# Nanobody variants against a putative Se/S carrier protein-like domain

The target is the putative Se/S carrier protein-like domain-containing protein from Aerococcus.

Target sequence: MTIFLLTFKGAQAAMQGEKEFKEAGFSARLVPTPESISAACGLALRIKNTNFEDINQFFSQERRKGTGLYLIEGEGRSKQYTALDWN

Starting nanobody, numbered sequentially along the chain: QVQLVESGGSLVQPGGSLRLSCAASGRTDSIIIMGWFRQAPGKEREFVAAIDWKDNSTNYADSAKGRFTLSRDNTKNTVYLQMNSLKPDDTAVYYCAAFVAVDVDDDTYIDYYWGQGTQVTVSS

This is the structural model for those sequences.
């Protein structure tokens, strides 16, 4: 199982994203955007217990505008965030 | 664990201005974003504006851009929504919201807190 972080251009998009992912059955929660990530919004969505293919099928290309997707690796304070080619 | 108190809602004529304020109290040191949402009768609550606590950057709904200005007073954990050129479509209950970081084990999550709302009515 892998953990992903989805970043947004603003708080409205982040909240809508959380609602939509939760309604689709993903294990998704809003989290503070990590300081190592340069994003427009201080809110991000952590999505766990899933894979890239499921996210890719759920979140259409037009909805991805202004978003970023990252792979989260490691634990606790040593977490690493790898940007994925997603737009 | 965060309490939000809105004030400033009133009856105004079209084209008028109004300033809303929201004071946060309690565990305010973990606030990430504060902002405003609104809900008109029979409609869903919708985003209006938000300000990021880290860099004071602001974000506005399309309906608010150019007419509404969000600002904060860091010393009082208070945000203000200056609403100009008000239209009847702006009639709603305006809710203050705070997005708060909460630590659980080694993870940090966001919780939402809402005020009780303040009524804005723009007469037709």
């Amino acid at each position: 199982m892998t953990i992903f972080l989805l970043t947004f251009k603003g708080a409205q998009a982040a909240m809508q994203g959380e609602k939509e992912f939760k309604e689709a059955g993903f294990s998704a929660r809003l989290v503070p955007t990590p300081e190592s990530i340069s994003a427009a919004c201080g809110l991000a969505l952590r999505i766990k217990n899933t894979n890239f293919e499921d996210i890719n099928q759920f979140f259409s290309q037009e909805r991805r505008k202004g978003t970023g997707l990252y792979l989260i690796e490691g634990e606790g304070r040593s977490k690493q965030y790898t940007a994925l080619d997603w737009n | 664990q965060v309490q939000l108190v809105e004030s400033g809602g009133s009856l105004v004529q079209p084209g008028g201005s109004l300033r809303l304020s929201c004071a946060a109290s309690g565990r305010t040191d973990s606030i990430i974003i504060m902002g405003w949402f609104r809900q008109a009768p029979g409609k869903e609550r919708e985003f209006v504006a938000a300000i990021d606590w880290k860099d004071n950057s602001t974000n506005y709904a399309d309906s608010a851009k150019g007419r509404f200005t969000l600002s904060r007073d860091n010393t009082k954990n208070t945000v203000y929504l200056q609403m100009n050129s008000l239209k009847p479509d702006d009639t709603a209950v305006y809710y203050c919201a705070a997005f708060v970081a909460v630590d659980v084990d080694d993870d940090t999550y966001i919780d939402y807190y809402w005020g009780q709302g303040t009524q804005v009515t723009v007469s037709s």

All structures and effects on binding described here are computed predictions, not laboratory measurements.

1. Y112W, in CDR3, gives a far poorer predicted binder than the start, which remains the running best. The tyrosine rests against target M15 and L30 and hydrogen-bonds to target E18, whereas the tryptophan variant cannot be placed reliably. The larger ring probably fits badly, and it lacks the hydroxyl that reaches the glutamate.

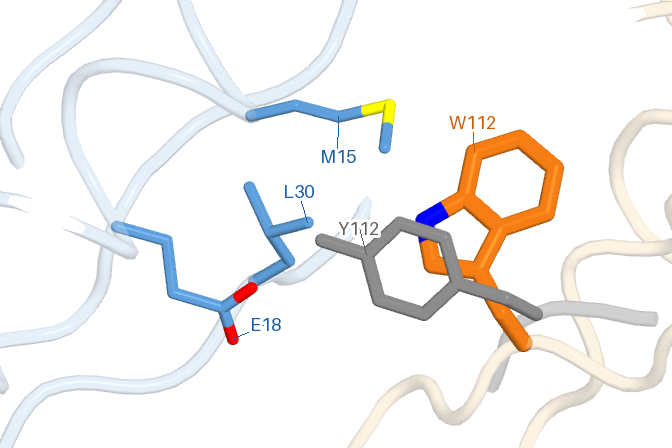
Y112W beside target M15, E18 and L30, with the old side chain gray, the new one orange and target residues blue. Dashes in these pictures mark polar contacts in a single prediction; the description keeps to bonds found in a majority of the models.

2. F99D, in CDR3, weakens the modelled interaction. The phenylalanine lies against target M15, on a helix, and L43, on a strand, while aspartate keeps only L43. Binder N59 gains a hydrogen bond to the target's Q12 backbone, but that apparently cannot offset putting a short, charged group on a nonpolar patch.

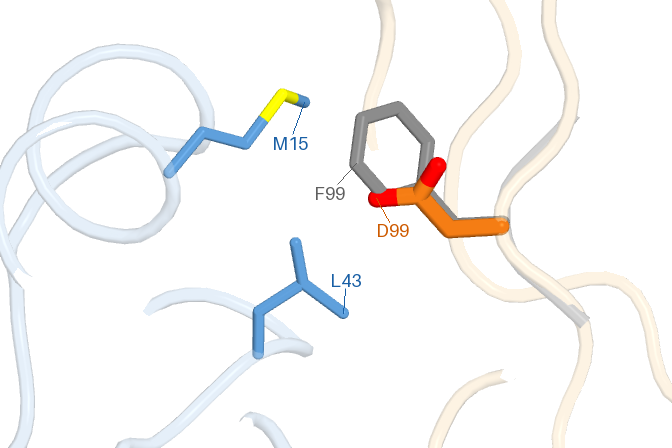
F99D with target M15 and L43.

3. K54N, in CDR2, leaves predicted binding about the same and is not kept. The lysine only grazes target E35, and asparagine finds no regular partner. Binder D52 also loses its hydrogen bond to the target's G42 backbone, at little apparent cost.

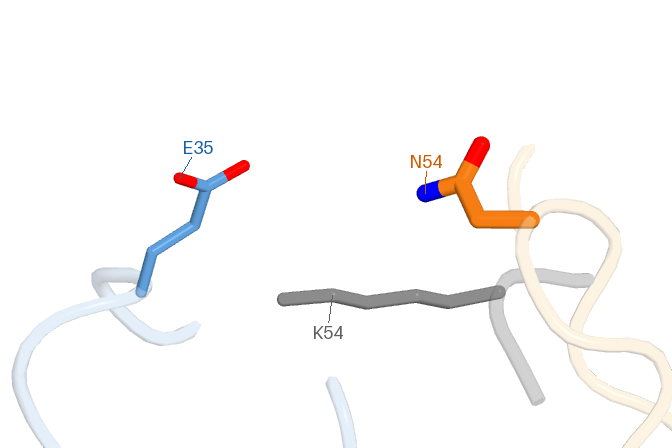
K54N near target E35.

4. D106S, in CDR3, is predicted to be harmless but brings no gain. The aspartate just brushes G76 in a target loop, and serine makes no lasting contact, so the charge here seems to contribute little.

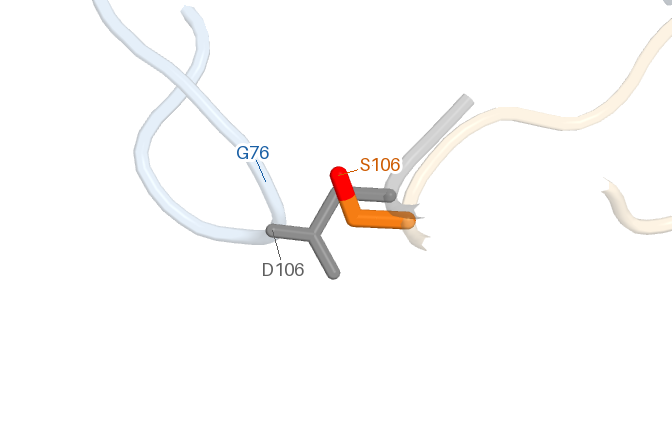
D106S near target G76.

5. F99K makes the modelled interaction much weaker. The ring that covers target M15 and L43 is gone, and no dependable binding arrangement emerges. Since aspartate also does badly, the likely trouble is charge of either sign on this hydrophobic surface.

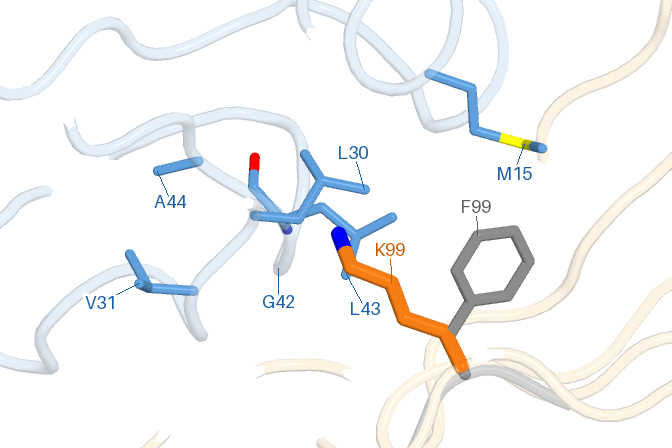
F99K, superposed on the earlier design's pose, with target residues including M15, L30 and L43.

6. I110L, in CDR3, has little effect on predicted binding and is set aside. The isoleucine touches target L30, V31, P32 and L43, and its backbone hydrogen-bonds to that of L30. Leucine gives up V31 and that bond, and binder D107 loses its salt bridge to target R46. Meanwhile binder F47, N59 and A101 gain contacts with target M15, Q12 and P32, respectively. An aliphatic side chain of the same size seems to fill the site adequately.

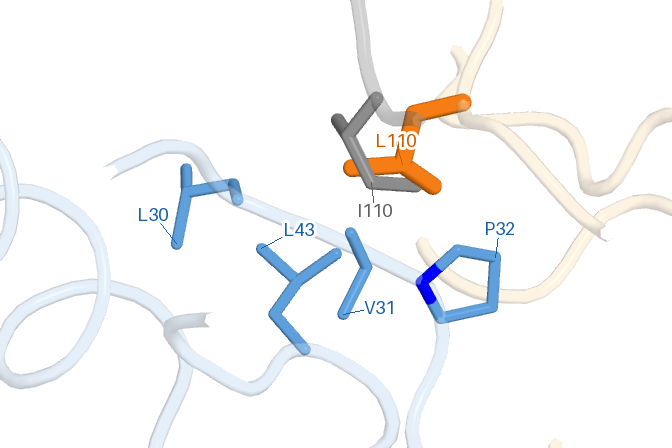
I110L against target L30, V31, P32 and L43.

7. Y109N, in CDR3, is predicted to be very harmful. The tyrosine lies against target R29 and R46 and hydrogen-bonds to R46, but with asparagine the complex is no longer predicted with confidence. Aromatic rings pair well with arginine side chains, and a small amide probably cannot supply that broad surface.

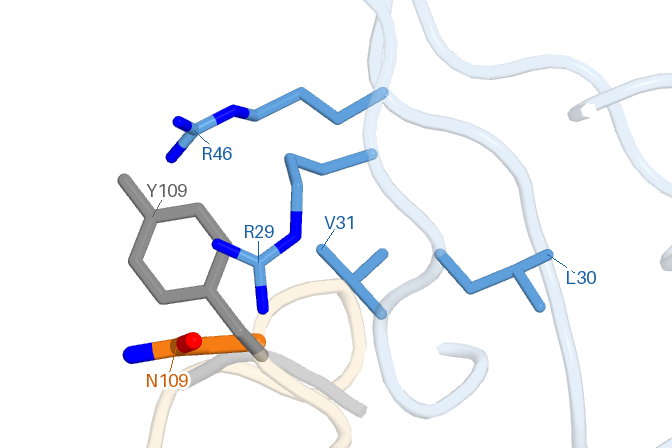
Y109N, overlaid on the earlier design's pose, with target R29, L30, V31 and R46.

8. F99E yields a much poorer predicted binder, with no trustworthy placement on the target. Glutamate is longer than aspartate but is no better a substitute for the ring against target M15 and L43, again suggesting that charge is unwelcome here.

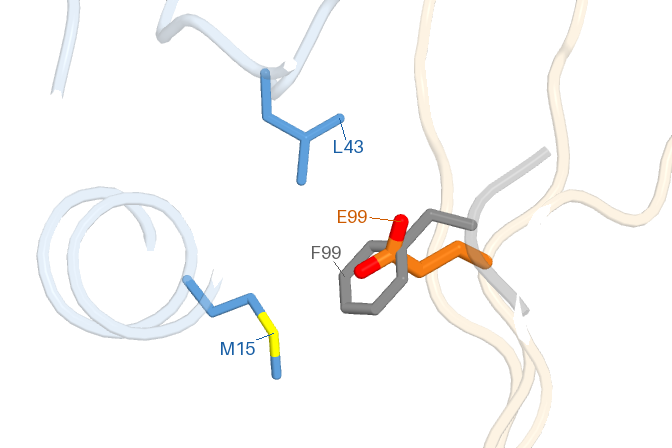
F99E with target M15 and L43.

9. I33L, in CDR1, is predicted to be neutral, so the start is still the running best. Isoleucine touches target L43, while leucine has no consistent partner, and the bond from binder D52 to target G42 disappears. Neither loss seems decisive.

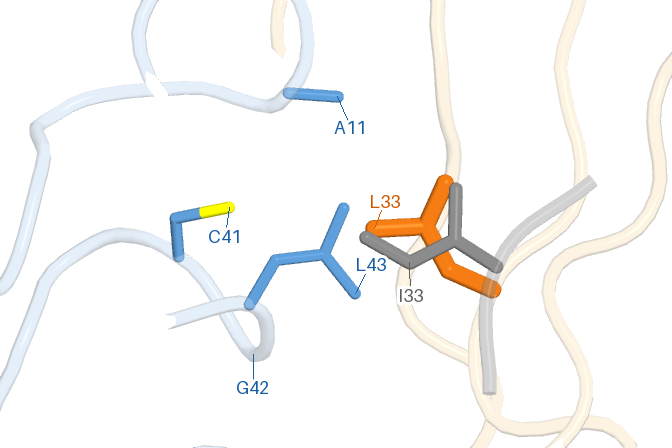
I33L near target A11, C41, G42 and L43.

10. T108L, in CDR3, leaves the modelled interaction about as strong and is not adopted. Both side chains sit against target P32. Binder N59 gains its bond to target Q12, while the salt bridge from binder D107 to target R46 and the backbone bond from binder I110 to target L30 are lost. The extra nonpolar bulk finds no new partner.

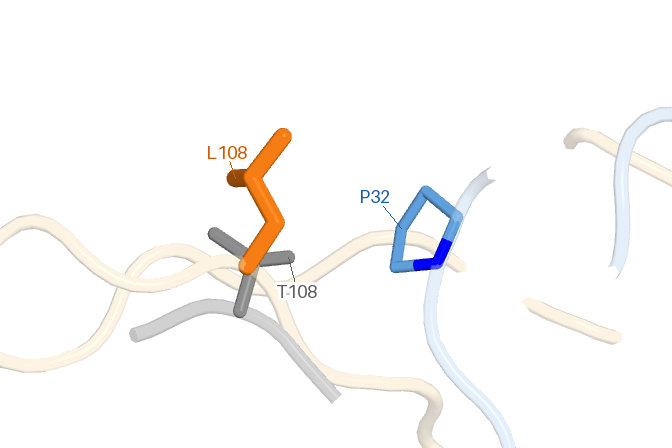
T108L against target P32.

11. D111W, in CDR3, makes no real difference to predicted binding. The aspartate forms a salt bridge with target R29, and tryptophan replaces it with no persistent contact. That ion pair looks dispensable, perhaps because water competes for it, but the mutation offers no reason to keep it.

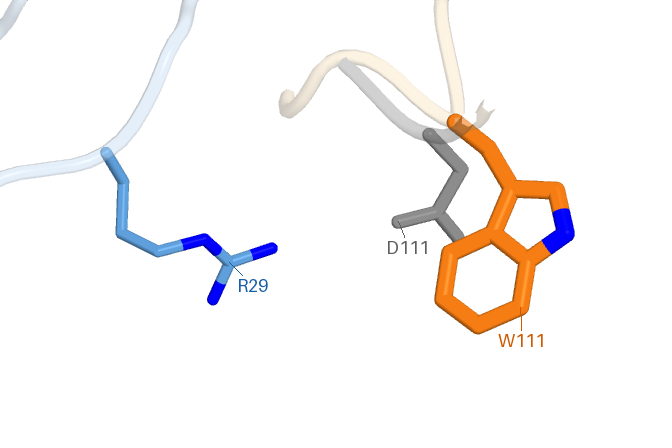
D111W beside target R29.

12. I33V gives a better predicted binder and becomes the running best. Valine keeps the contact with target L43 and adds A11 on the helix. In the framework, binder F47 now meets target M15, and in CDR2, N59 bonds to the target's Q12 backbone. Given that leucine brings no gain, the smaller side chain may let the nanobody settle closer to the helix.

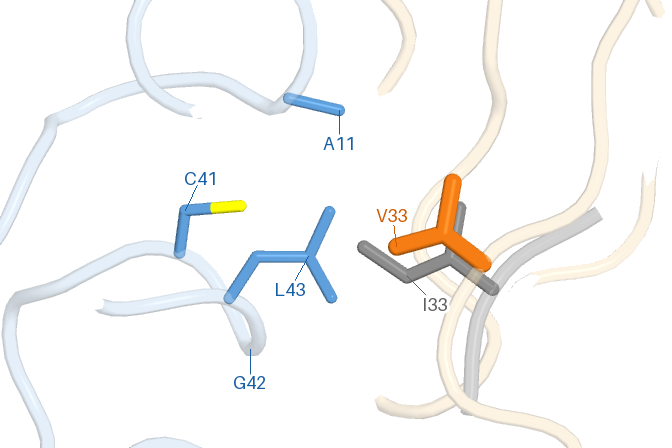
I33V near target A11, C41, G42 and L43.

13. D52E, in CDR2, strengthens the modelled interaction, making I33V/D52E the running best. Glutamate preserves the hydrogen bond to the target's G42 backbone and also lies against C41, while binder K54 gains a bond to the target's A39 backbone. The extra methylene plausibly gives a more comfortable reach to this loop. The recent F47 and N59 contacts drop out, so the gain does not depend on them.

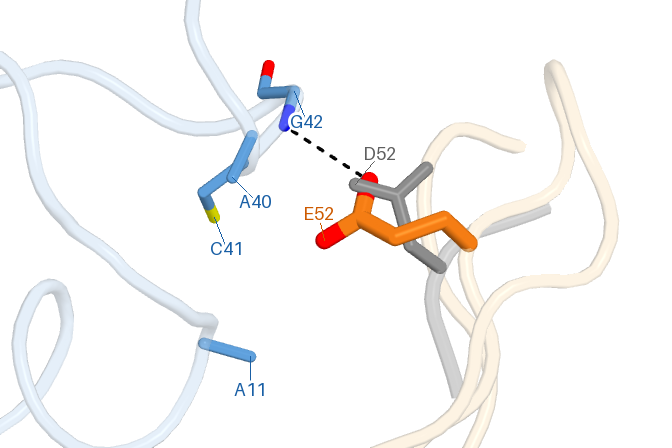
D52E with target A11, A40, C41 and G42.

14. F99P is predicted to be harmful relative to I33V/D52E. Proline still touches target M15 and L43, and binder I32, V33 and F47 pick up nonpolar contacts, but binder Y112 loses its hydrogen bond to target E18. Being nonpolar is apparently not enough: proline offers less surface than phenylalanine and may distort the base of CDR3.

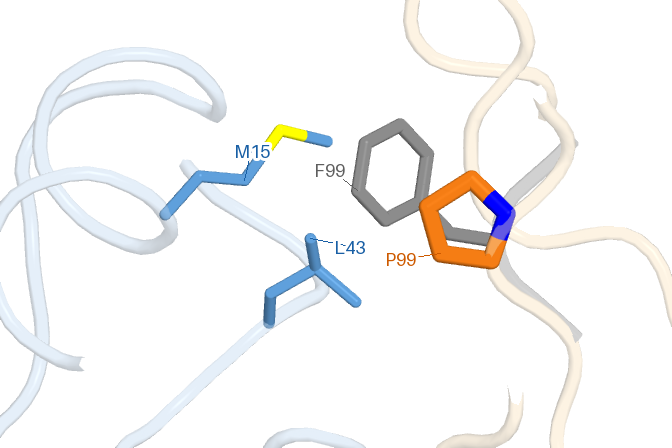
F99P against target M15 and L43.

15. K54R leaves predicted binding essentially level and is not carried forward. Lysine bonds to the target's A39 backbone, and arginine reaches that of A40 as well. Binder Y109 lets go of target R46, however, and the changes may cancel. This also suggests that the cost of Y109N involves more than R46.

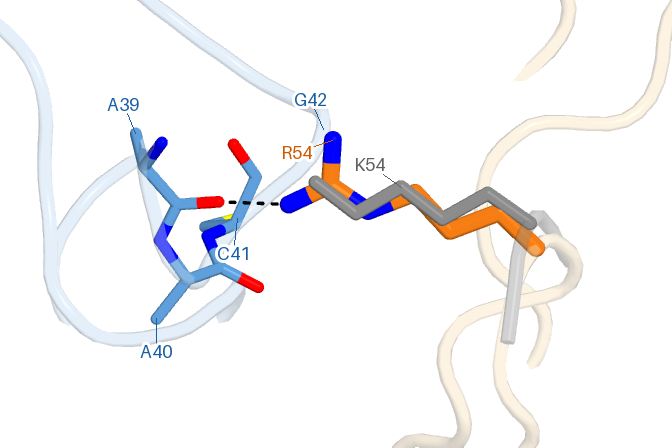
K54R beside target A39, A40, C41 and G42.

16. I110Y produces a far poorer predicted binder, whose position on the target is uncertain. Isoleucine nestles among target L30, V31, P32 and L43. That site accepts leucine, so a long, rigid ring with a polar tip probably overfills it.

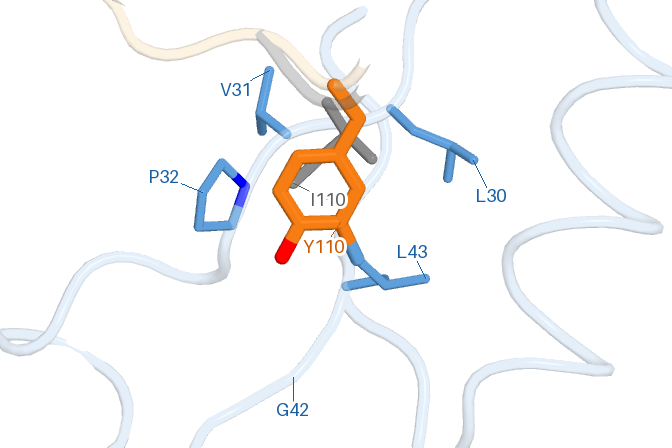
I110Y with target L30, V31, P32, G42 and L43.

17. Y112R is predicted to be helpful and joins I33V/D52E in the running best. Arginine gives up the tyrosine's contacts with target M15 and L30 but turns the hydrogen bond to E18 into a salt bridge. Binder V33 and F47 regain target A11 and M15, and binder K54 switches from the target's A39 backbone to A40. Set beside the tryptophan result, this suggests that a good partner for E18 matters more than aromatic bulk.

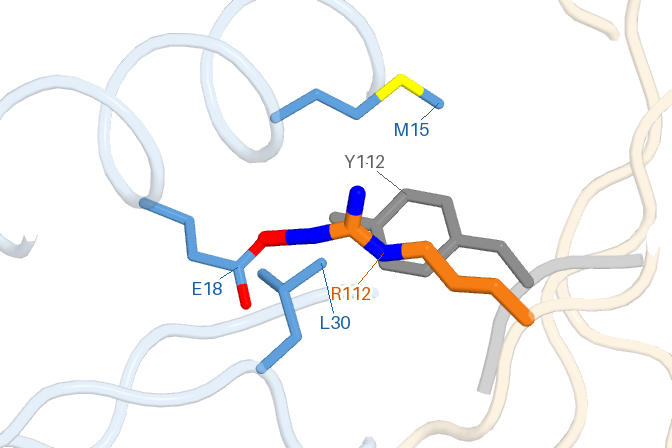
Y112R with target M15, E18 and L30.

18. I110R makes the modelled interaction far weaker and is rejected. Arginine holds none of the isoleucine's contacts, and the nanobody sits differently on the target. Binder I32, K54 and D107 lose target G42, A40 and K79, while binder V104, D105 and D106 form polar contacts with target R46, K79 and R29. These apparently cannot replace the hydrophobic anchor.

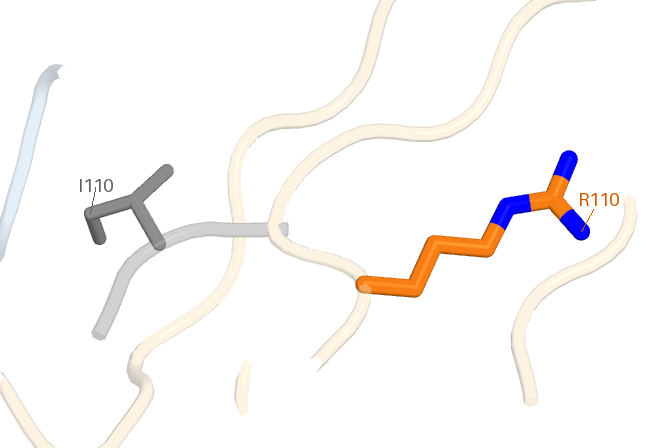
I110R, with the previous binder superposed on the new pose and no target residue near enough to draw.

The overall best is I33V/D52E/Y112R, a far better predicted binder than the start, with a confidently modelled interface.

Final sequence: QVQLVESGGSLVQPGGSLRLSCAASGRTDSIIVMGWFRQAPGKEREFVAAIEWKDNSTNYADSAKGRFTLSRDNTKNTVYLQMNSLKPDDTAVYYCAAFVAVDVDDDTYIDRYWGQGTQVTVSS

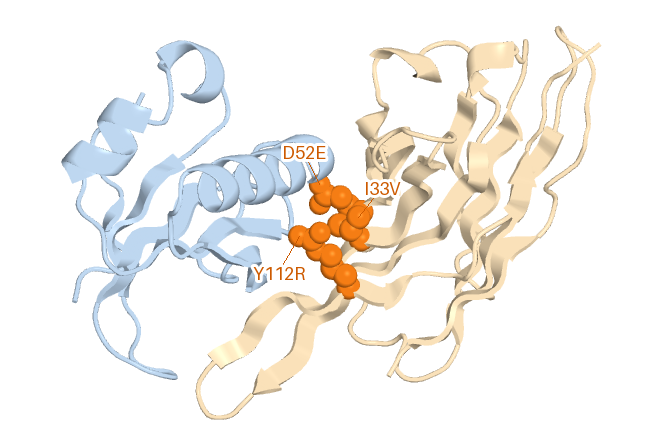
The final complex, with the target pale blue, the binder pale orange and the side chains changed by I33V/D52E/Y112R as orange spheres.

The predictions favor a binder that covers the target's nonpolar surface at M15, L30, V31, P32 and L43 with well-fitted side chains. Binder position 99 does best with phenylalanine, position 110 with isoleucine or leucine, and position 33 with the smaller valine. Position 109 favors tyrosine, which lies against target R29. Framework F37 and F47 also cover target M15, though neither is varied here.

Around that core, the predictions favor arginine at binder 112 facing target E18, and glutamate at binder 52 reaching the target's C41 and G42. Binder N59 bonds to the target's A11 and Q12 backbone, and binder E44 and D107 pair with target K19 and K79, all untested by mutation. Binder positions 54, 106, 108 and 111 tolerate the substitutions tried without benefiting from them. The changes to avoid in the binder are charge or proline at 99, tyrosine or arginine at 110, asparagine at 109 and tryptophan at 112.